Reshaping a nanobody against Psychrobacter TusD

A protein surface that mixes acidic and polar side chains with scattered hydrophobic ones sets a binder two tasks: covering nonpolar groups, and finding partners for the polar groups it takes out of water. The site considered here, on the sulfurtransferase complex subunit TusD from Psychrobacter, was such a surface. All structures and binding outcomes below are computed predictions, with no measurements behind them.

Target sequence: MTTTTPLLLITADPSHPLAHLALRYARAYLNGAANSDDIDHTDTNSTGTGGSDNATSEQPLLNVFFYGDSAHIANRLRWQSADQLDLTKEWQSLAEQYQLPLPVCVSTALSRGVSDVDNSSRHQLDGTNLATGFTLVGLSELAMMMQDDCRLIQF

Starting nanobody: QVQLQESGGGLVQAGGSLRLSCAASRSIVFFSNMNWYRQPPGMQRELVATINVMEKLNYADSVKGRFTISRDRARNTVYLQMNSLKPEDTGVYYCNAQQRVFRSGGYVDYWGQGTQVTVSS

The two are predicted to dock like this:
Amino acid sequence: MTTTTPLLLITADPSHPLAHLALRYARAYLNGAANSDDIDHTDTNSTGTGGSDNATSEQPLLNVFFYGDSAHIANRLRWQSADQLDLTKEWQSLAEQYQLPLPVCVSTALSRGVSDVDNSSRHQLDGTNLATGFTLVGLSELAMMMQDDCRLIQF
Amino acid sequence: QVQLQESGGGLVQAGGSLRLSCAASRSIVFFSNMNWYRQPPGMQRELVATINVMEKLNYADSVKGRFTISRDRARNTVYLQMNSLKPEDTGVYYCNAQQRVFRSGGYVDYWGQGTQVTVSS
């Protein structure tokens, strides 16, 4: 049985069917996994004496990474008509429900006009539009996620 | 393996300020929660402040308005700015990082070794 945590590498822009499929995959995976797991695995640090030398094999529930054109999903100013699914809001809902980090490649976000306070200050940009819950990170973080023995799925 | 290292503690007079730092050996972007706890002398460890993945902040009632939690993802560091310090704020302050591993709400905890804060009257 393989228990490797999936890494969803999301690259398609918000209008592409794959961007919607990525969301559907994440939602289905998180809902299905929640129903199958009823054991709390958090108490190894209760003694305080052996925690630092025990490598825990526990992995996060799901990993996602937004790269390329998918950075537009993290733009809170991206308008969506009321009868269309708002991918930005849907990902924010998953992040809040599952405490799911939403890392976005900083270089591909900035080049597409998606920025936060720190990067706008650093690059003298005249505003910010990163949606709450999304975080701009360097590609070195994606590389580290891939080193952690993951099952990569690209959208 | 995640290592957390606190710094910035020390002796300070009542009314003073300190800024605690917690440096992480891995990117803090991927943790669900980052927390500060403290353990007063002879007492149990208690939660002081938390920041979650949605940037929601929560504080213990005893520190609201005086303490501010923040994080700098580029430096992999979480801060606790402590203003208007009182003798009852004395204790060992611990950084804690949590990663959600179960959909039912379970977390894996990572703890620092702590930094001493002593507030003299």

Residues are numbered sequentially along each chain, without an antibody numbering scheme. In the starting model, the binder's CDR1 residues V29 and F30 lay against target P103, T135, V137, E141 and M145. In CDR2, V53 touched target Q99 and P101, while M54 rested on target Q92, A95, E96, T132 and G133. CDR3 touched target A33 and P60. Each mutant was made from, and compared with, the best design up to that point, called the working design.

Mutant 1. S104→N and Y110→I, both in CDR3, left predicted binding about the same. Position 104 traded a glancing contact with target D38 for one with D37, and position 110 had no steady partner before or after. Although the pose shifted, both positions remained peripheral, and neither substitution was kept.

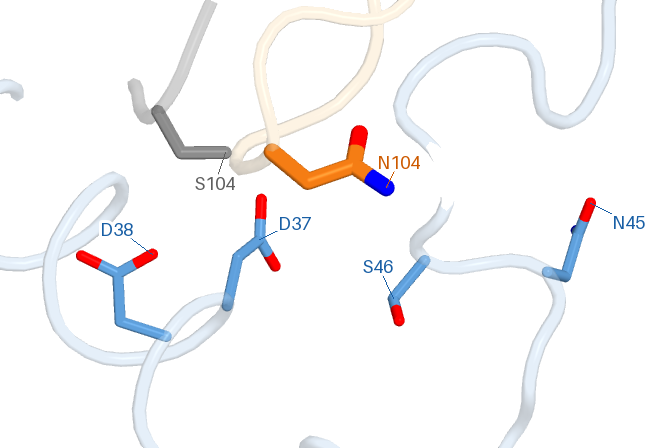
S104→N near target D37 and D38, with the old side chain gray, the new one orange and target residues blue. Only one of the repeated predictions is pictured each time, with dashes for its possible hydrogen bonds; only those that persist from model to model count as bonds in the text.

Mutant 2. With V53→N in CDR2, the nanobody was predicted to bind more tightly. Valine had packed on target Q99 and P101. In a shifted pose, asparagine kept the Q99 contact and hydrogen-bonded to the target backbone at A95 and L100. Its short amide probably satisfied backbone groups that valine could only cover. This became the working design.

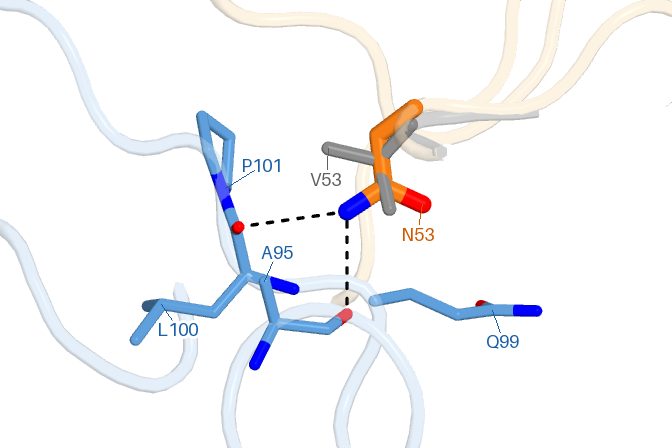
V53→N with target A95, Q99, L100 and P101.

Mutant 3. F30→L in CDR1 also gave tighter predicted binding, and was carried forward. Phenylalanine had lain on target E141 and M145, whereas leucine lay on P103 and E141. The pose moved, adding a hydrogen bond from binder N33 to target Q99 but removing the packing of binder V29 on target V137. The benefit may therefore have come from reseating the nanobody as much as from leucine's own contacts.

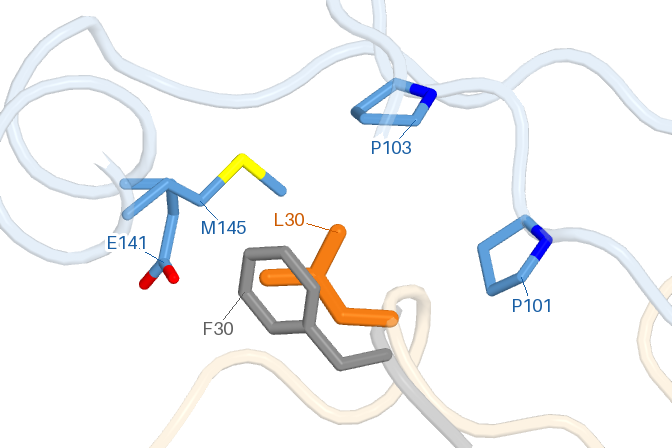
F30→L with target P101, P103, E141 and M145.

Mutant 4. The CDR3 substitution F102→R was predicted to bind more tightly. Phenylalanine had only grazed the target. As the pose adjusted, arginine hydrogen-bonded to target Q59 and the backbone of T3, packed on S57, Q59 and L61, and paired its main chain with those of S57 and Q59. A long side chain ending in hydrogen-bond donors appeared well suited to this polar stretch. R102 joined the working design.

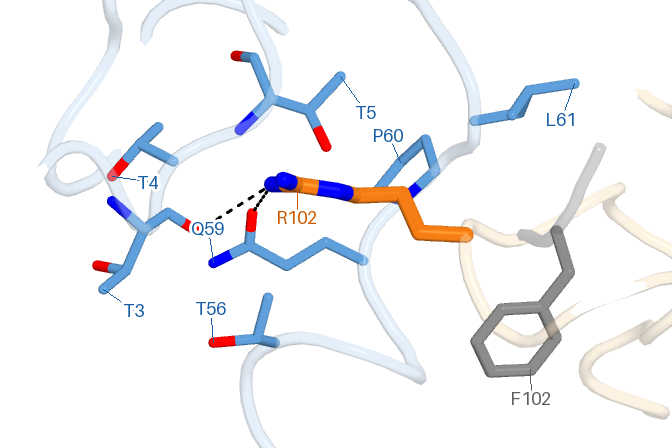
F102→R with target T3, T5, Q59, P60 and L61.

Mutant 5. N53→K in CDR2 was predicted to bind far more weakly, and was discarded. Asparagine had bonded to the target backbone at A95 and L100, but the lysine mutant yielded no reliable pose. Its longer, charged side chain may not have fitted, though there were no trustworthy contacts to check this against.

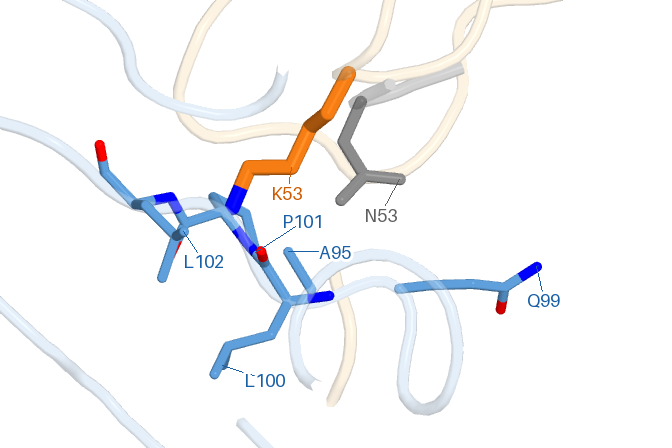
N53→K laid onto the earlier pose, with target A95, Q99, L100 and P101.

Mutant 6. Predicted binding was weaker after the reversion N53→V. Valine again packed on target Q99 and P101, giving up both backbone hydrogen bonds, and binder R102 lost its hold on target S57. Since the two side chains are similar in size, the amide was probably what mattered. N53 stayed.

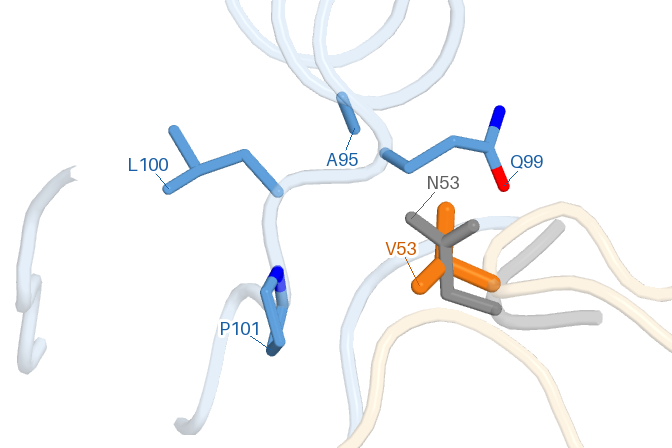
N53→V with target A95, Q99, L100 and P101.

Mutant 7. R100→I in CDR3 led to far weaker predicted binding. Arginine had packed on target L61, paired with its main chain and hydrogen-bonded to the backbone of Y98. Isoleucine retained only the packing. The pose shifted and binder R102 lost contacts with target S57 and Q59, suggesting that R100 helped position its loop. It was retained.

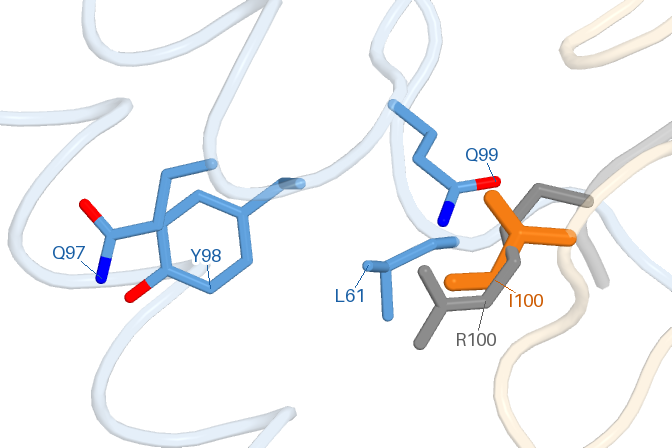
R100→I with target L61, Y98 and Q99.

Mutant 8. The mutant carrying L30→P in CDR1 was predicted to bind far more weakly. Leucine's packing on target P103 and E141 vanished, and in the altered pose binder R26, S27 and V29 lost contacts too. Proline restricts the backbone and lacks an amide hydrogen, so it may have distorted the loop. The working design was unchanged.

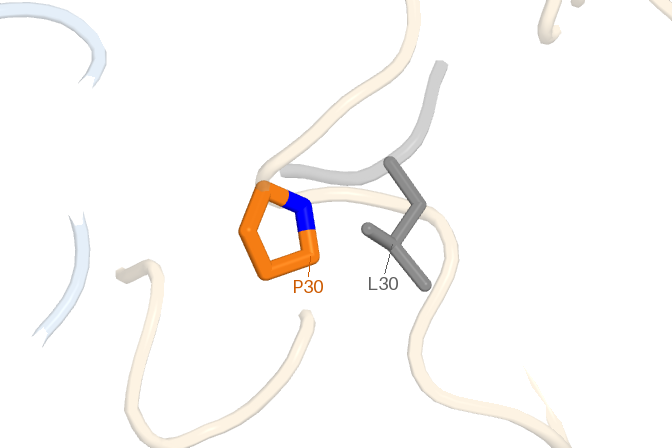
L30→P with the old binder laid onto the new pose and no target residue close enough to draw.

Mutant 9. M54→N in CDR2 made predicted binding far weaker, and was rejected. Methionine had spread across target Q92, A95, E96, T132 and G133, a patch that asparagine merely brushed. Next door, binder N53 lost its bond to target A95. The amide that suited position 53 was apparently too short and polar here.

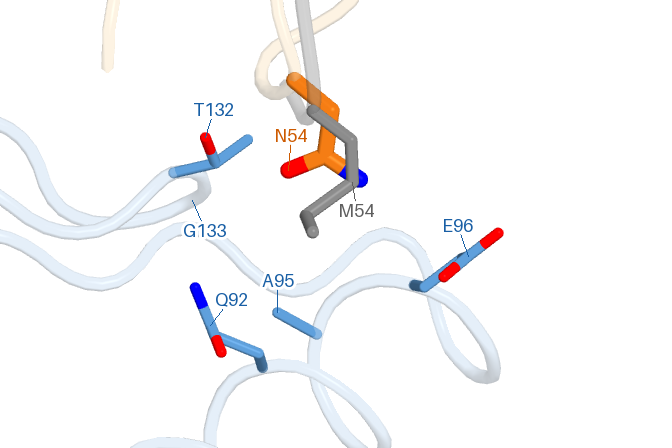
M54→N with target Q92, A95, E96, T132 and G133.

Mutant 10. With V29→I in CDR1, binding was predicted to be weaker. Isoleucine actually touched more of the target, adding P103, V137 and E141 to valine's T135. However, binder L30 lost target P103, and binder R26 lost its salt bridge to target E141. The extra methylene may have displaced its neighbors, and valine was kept.

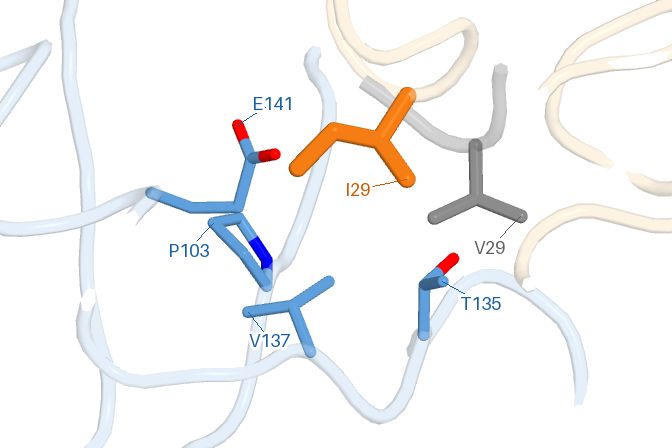
V29→I with target P103, T135, V137 and E141.

Mutant 11. R102→Y in CDR3 was predicted to bind more weakly. Arginine's network with target T3, S57 and Q59 gave way to a faint touch on L61 in a shifted pose. Like the original phenylalanine, tyrosine seemed unable to engage this stretch, despite its hydroxyl. R102 remained.

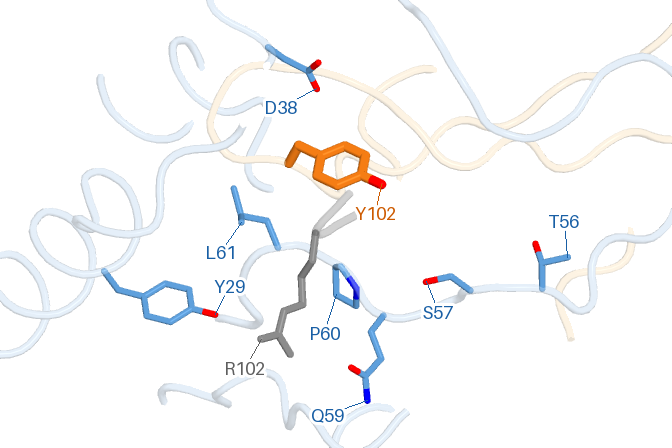
R102→Y with target S57, Q59, P60 and L61.

Mutant 12. Far weaker binding was predicted for N53→A in CDR2. Alanine lost the hydrogen bonds to target A95 and L100 and hardly reached L100, P101 or G133. It plausibly fared worse than valine because it gave up packing as well. The substitution was dropped.

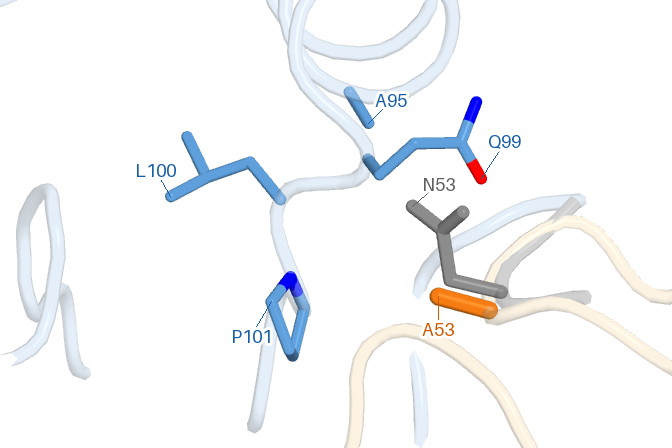
N53→A with target A95, Q99, L100 and P101.

Mutant 13. Together, S27→N and L30→Y in CDR1 were predicted to bind more tightly. Position 27 packed on target E141 both before and after. Tyrosine gave up leucine's contact with target P103, but packed on E141 and M145 and hydrogen-bonded to E141, while binder R26 lost its salt bridge to that glutamate. A hydroxyl is a natural partner for a carboxylate, but neither substitution was tried alone, so the credit belonged to the pair. Both entered the working design.

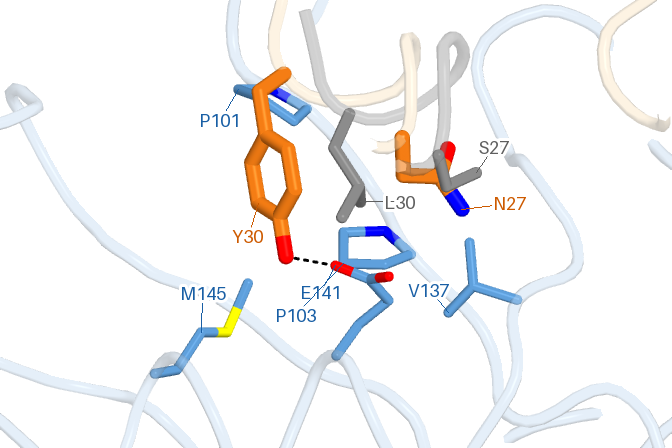
S27→N and L30→Y with target P103, V137, E141 and M145.

Mutant 14. Y110→R in CDR3 made no appreciable difference to predicted binding. Tyrosine had only skimmed target T49, and arginine found no lasting partner. As with isoleucine earlier, the position seemed to lie outside the useful interface, and Y110 was left in place.

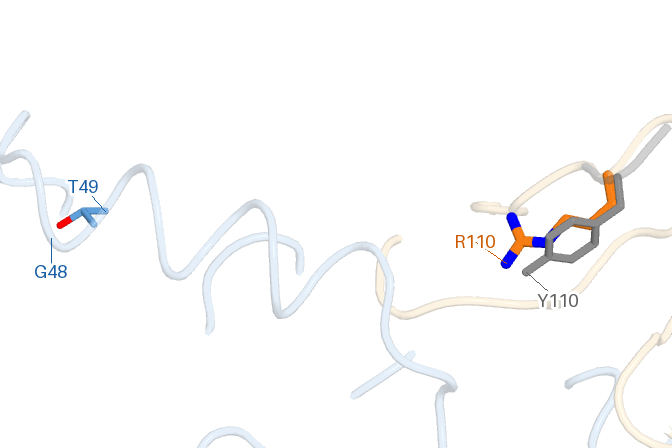
Y110→R near target G48 and T49.

Mutant 15. Combining M54→N in CDR2 with R102→D in CDR3 gave far weaker predicted binding, and neither was kept. Methionine had covered the patch around target A95, and arginine had bonded to target T3, T5 and Q59; the mutant had no dependable pose. Aspartate lacks arginine's reach and donors, but N54 alone had already been very damaging, so aspartate's share could not be judged.

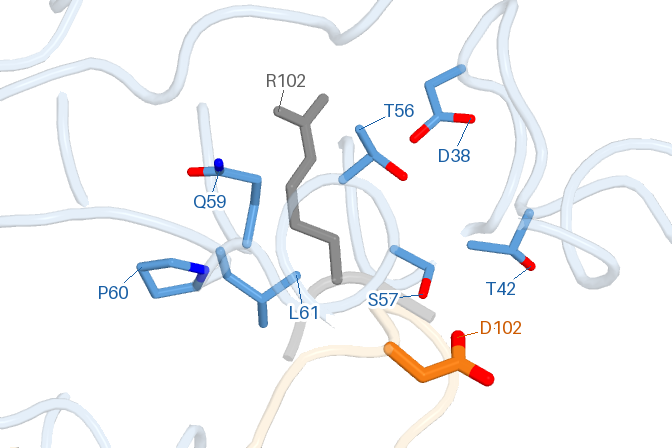
R102→D with target S57, Q59, P60 and L61.

Mutant 16. R100→I, now made in the presence of N27 and Y30, was again predicted to bind far more weakly. Isoleucine preserved the packing on target L61 and Q99, but arginine's hydrogen bond to Q99 disappeared, as did that of binder Y107. In both backgrounds, nonpolar contact apparently could not replace polar bonding. R100 stayed.

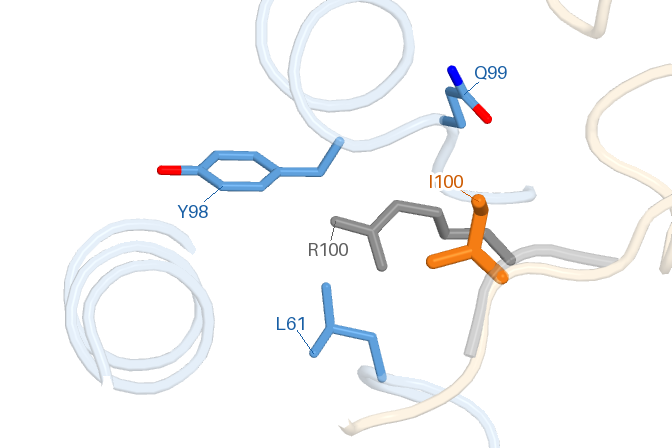
R100→I with target L61, Y98 and Q99.

The best design overall was mutant 13, which differed from the start by S27→N, F30→Y, V53→N and F102→R. It was predicted to bind far more tightly than the starting nanobody, with a confidently modelled interface.

Final nanobody: QVQLQESGGGLVQAGGSLRLSCAASRNIVYFSNMNWYRQPPGMQRELVATINNMEKLNYADSVKGRFTISRDRARNTVYLQMNSLKPEDTGVYYCNAQQRVRRSGGYVDYWGQGTQVTVSS

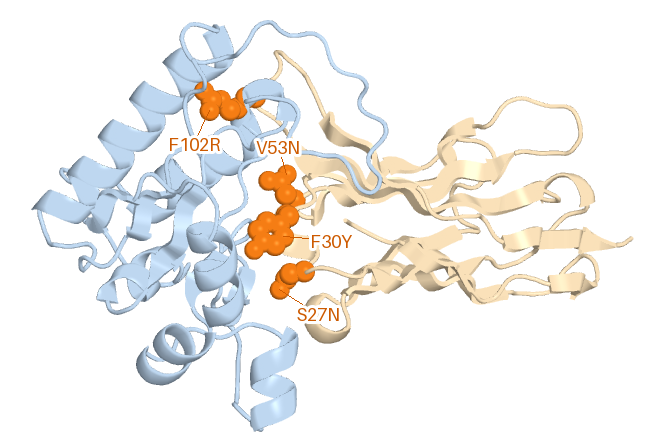
The final complex, with the target pale blue, the binder pale orange and the side chains that differ from the start as orange spheres.

Against this target, the predictions favored an interface carried by all three CDRs. In CDR1, they favored a compact valine at 29 over target T135 and V137, and tyrosine at 30, accompanied by N27, against target E141 and M145. In CDR2, they favored a short amide at 53 to bond with the target backbone near A95, beside a long, flexible methionine at 54. In CDR3, they favored arginines at 100 and 102, which combined packing with hydrogen bonds to target Q99 and the region around Q59. The changes tried at 104 and 110 offered nothing. The choices to avoid were isoleucine at 29 or 100, proline at 30, lysine, alanine or valine at 53, asparagine at 54, and phenylalanine or tyrosine at 102.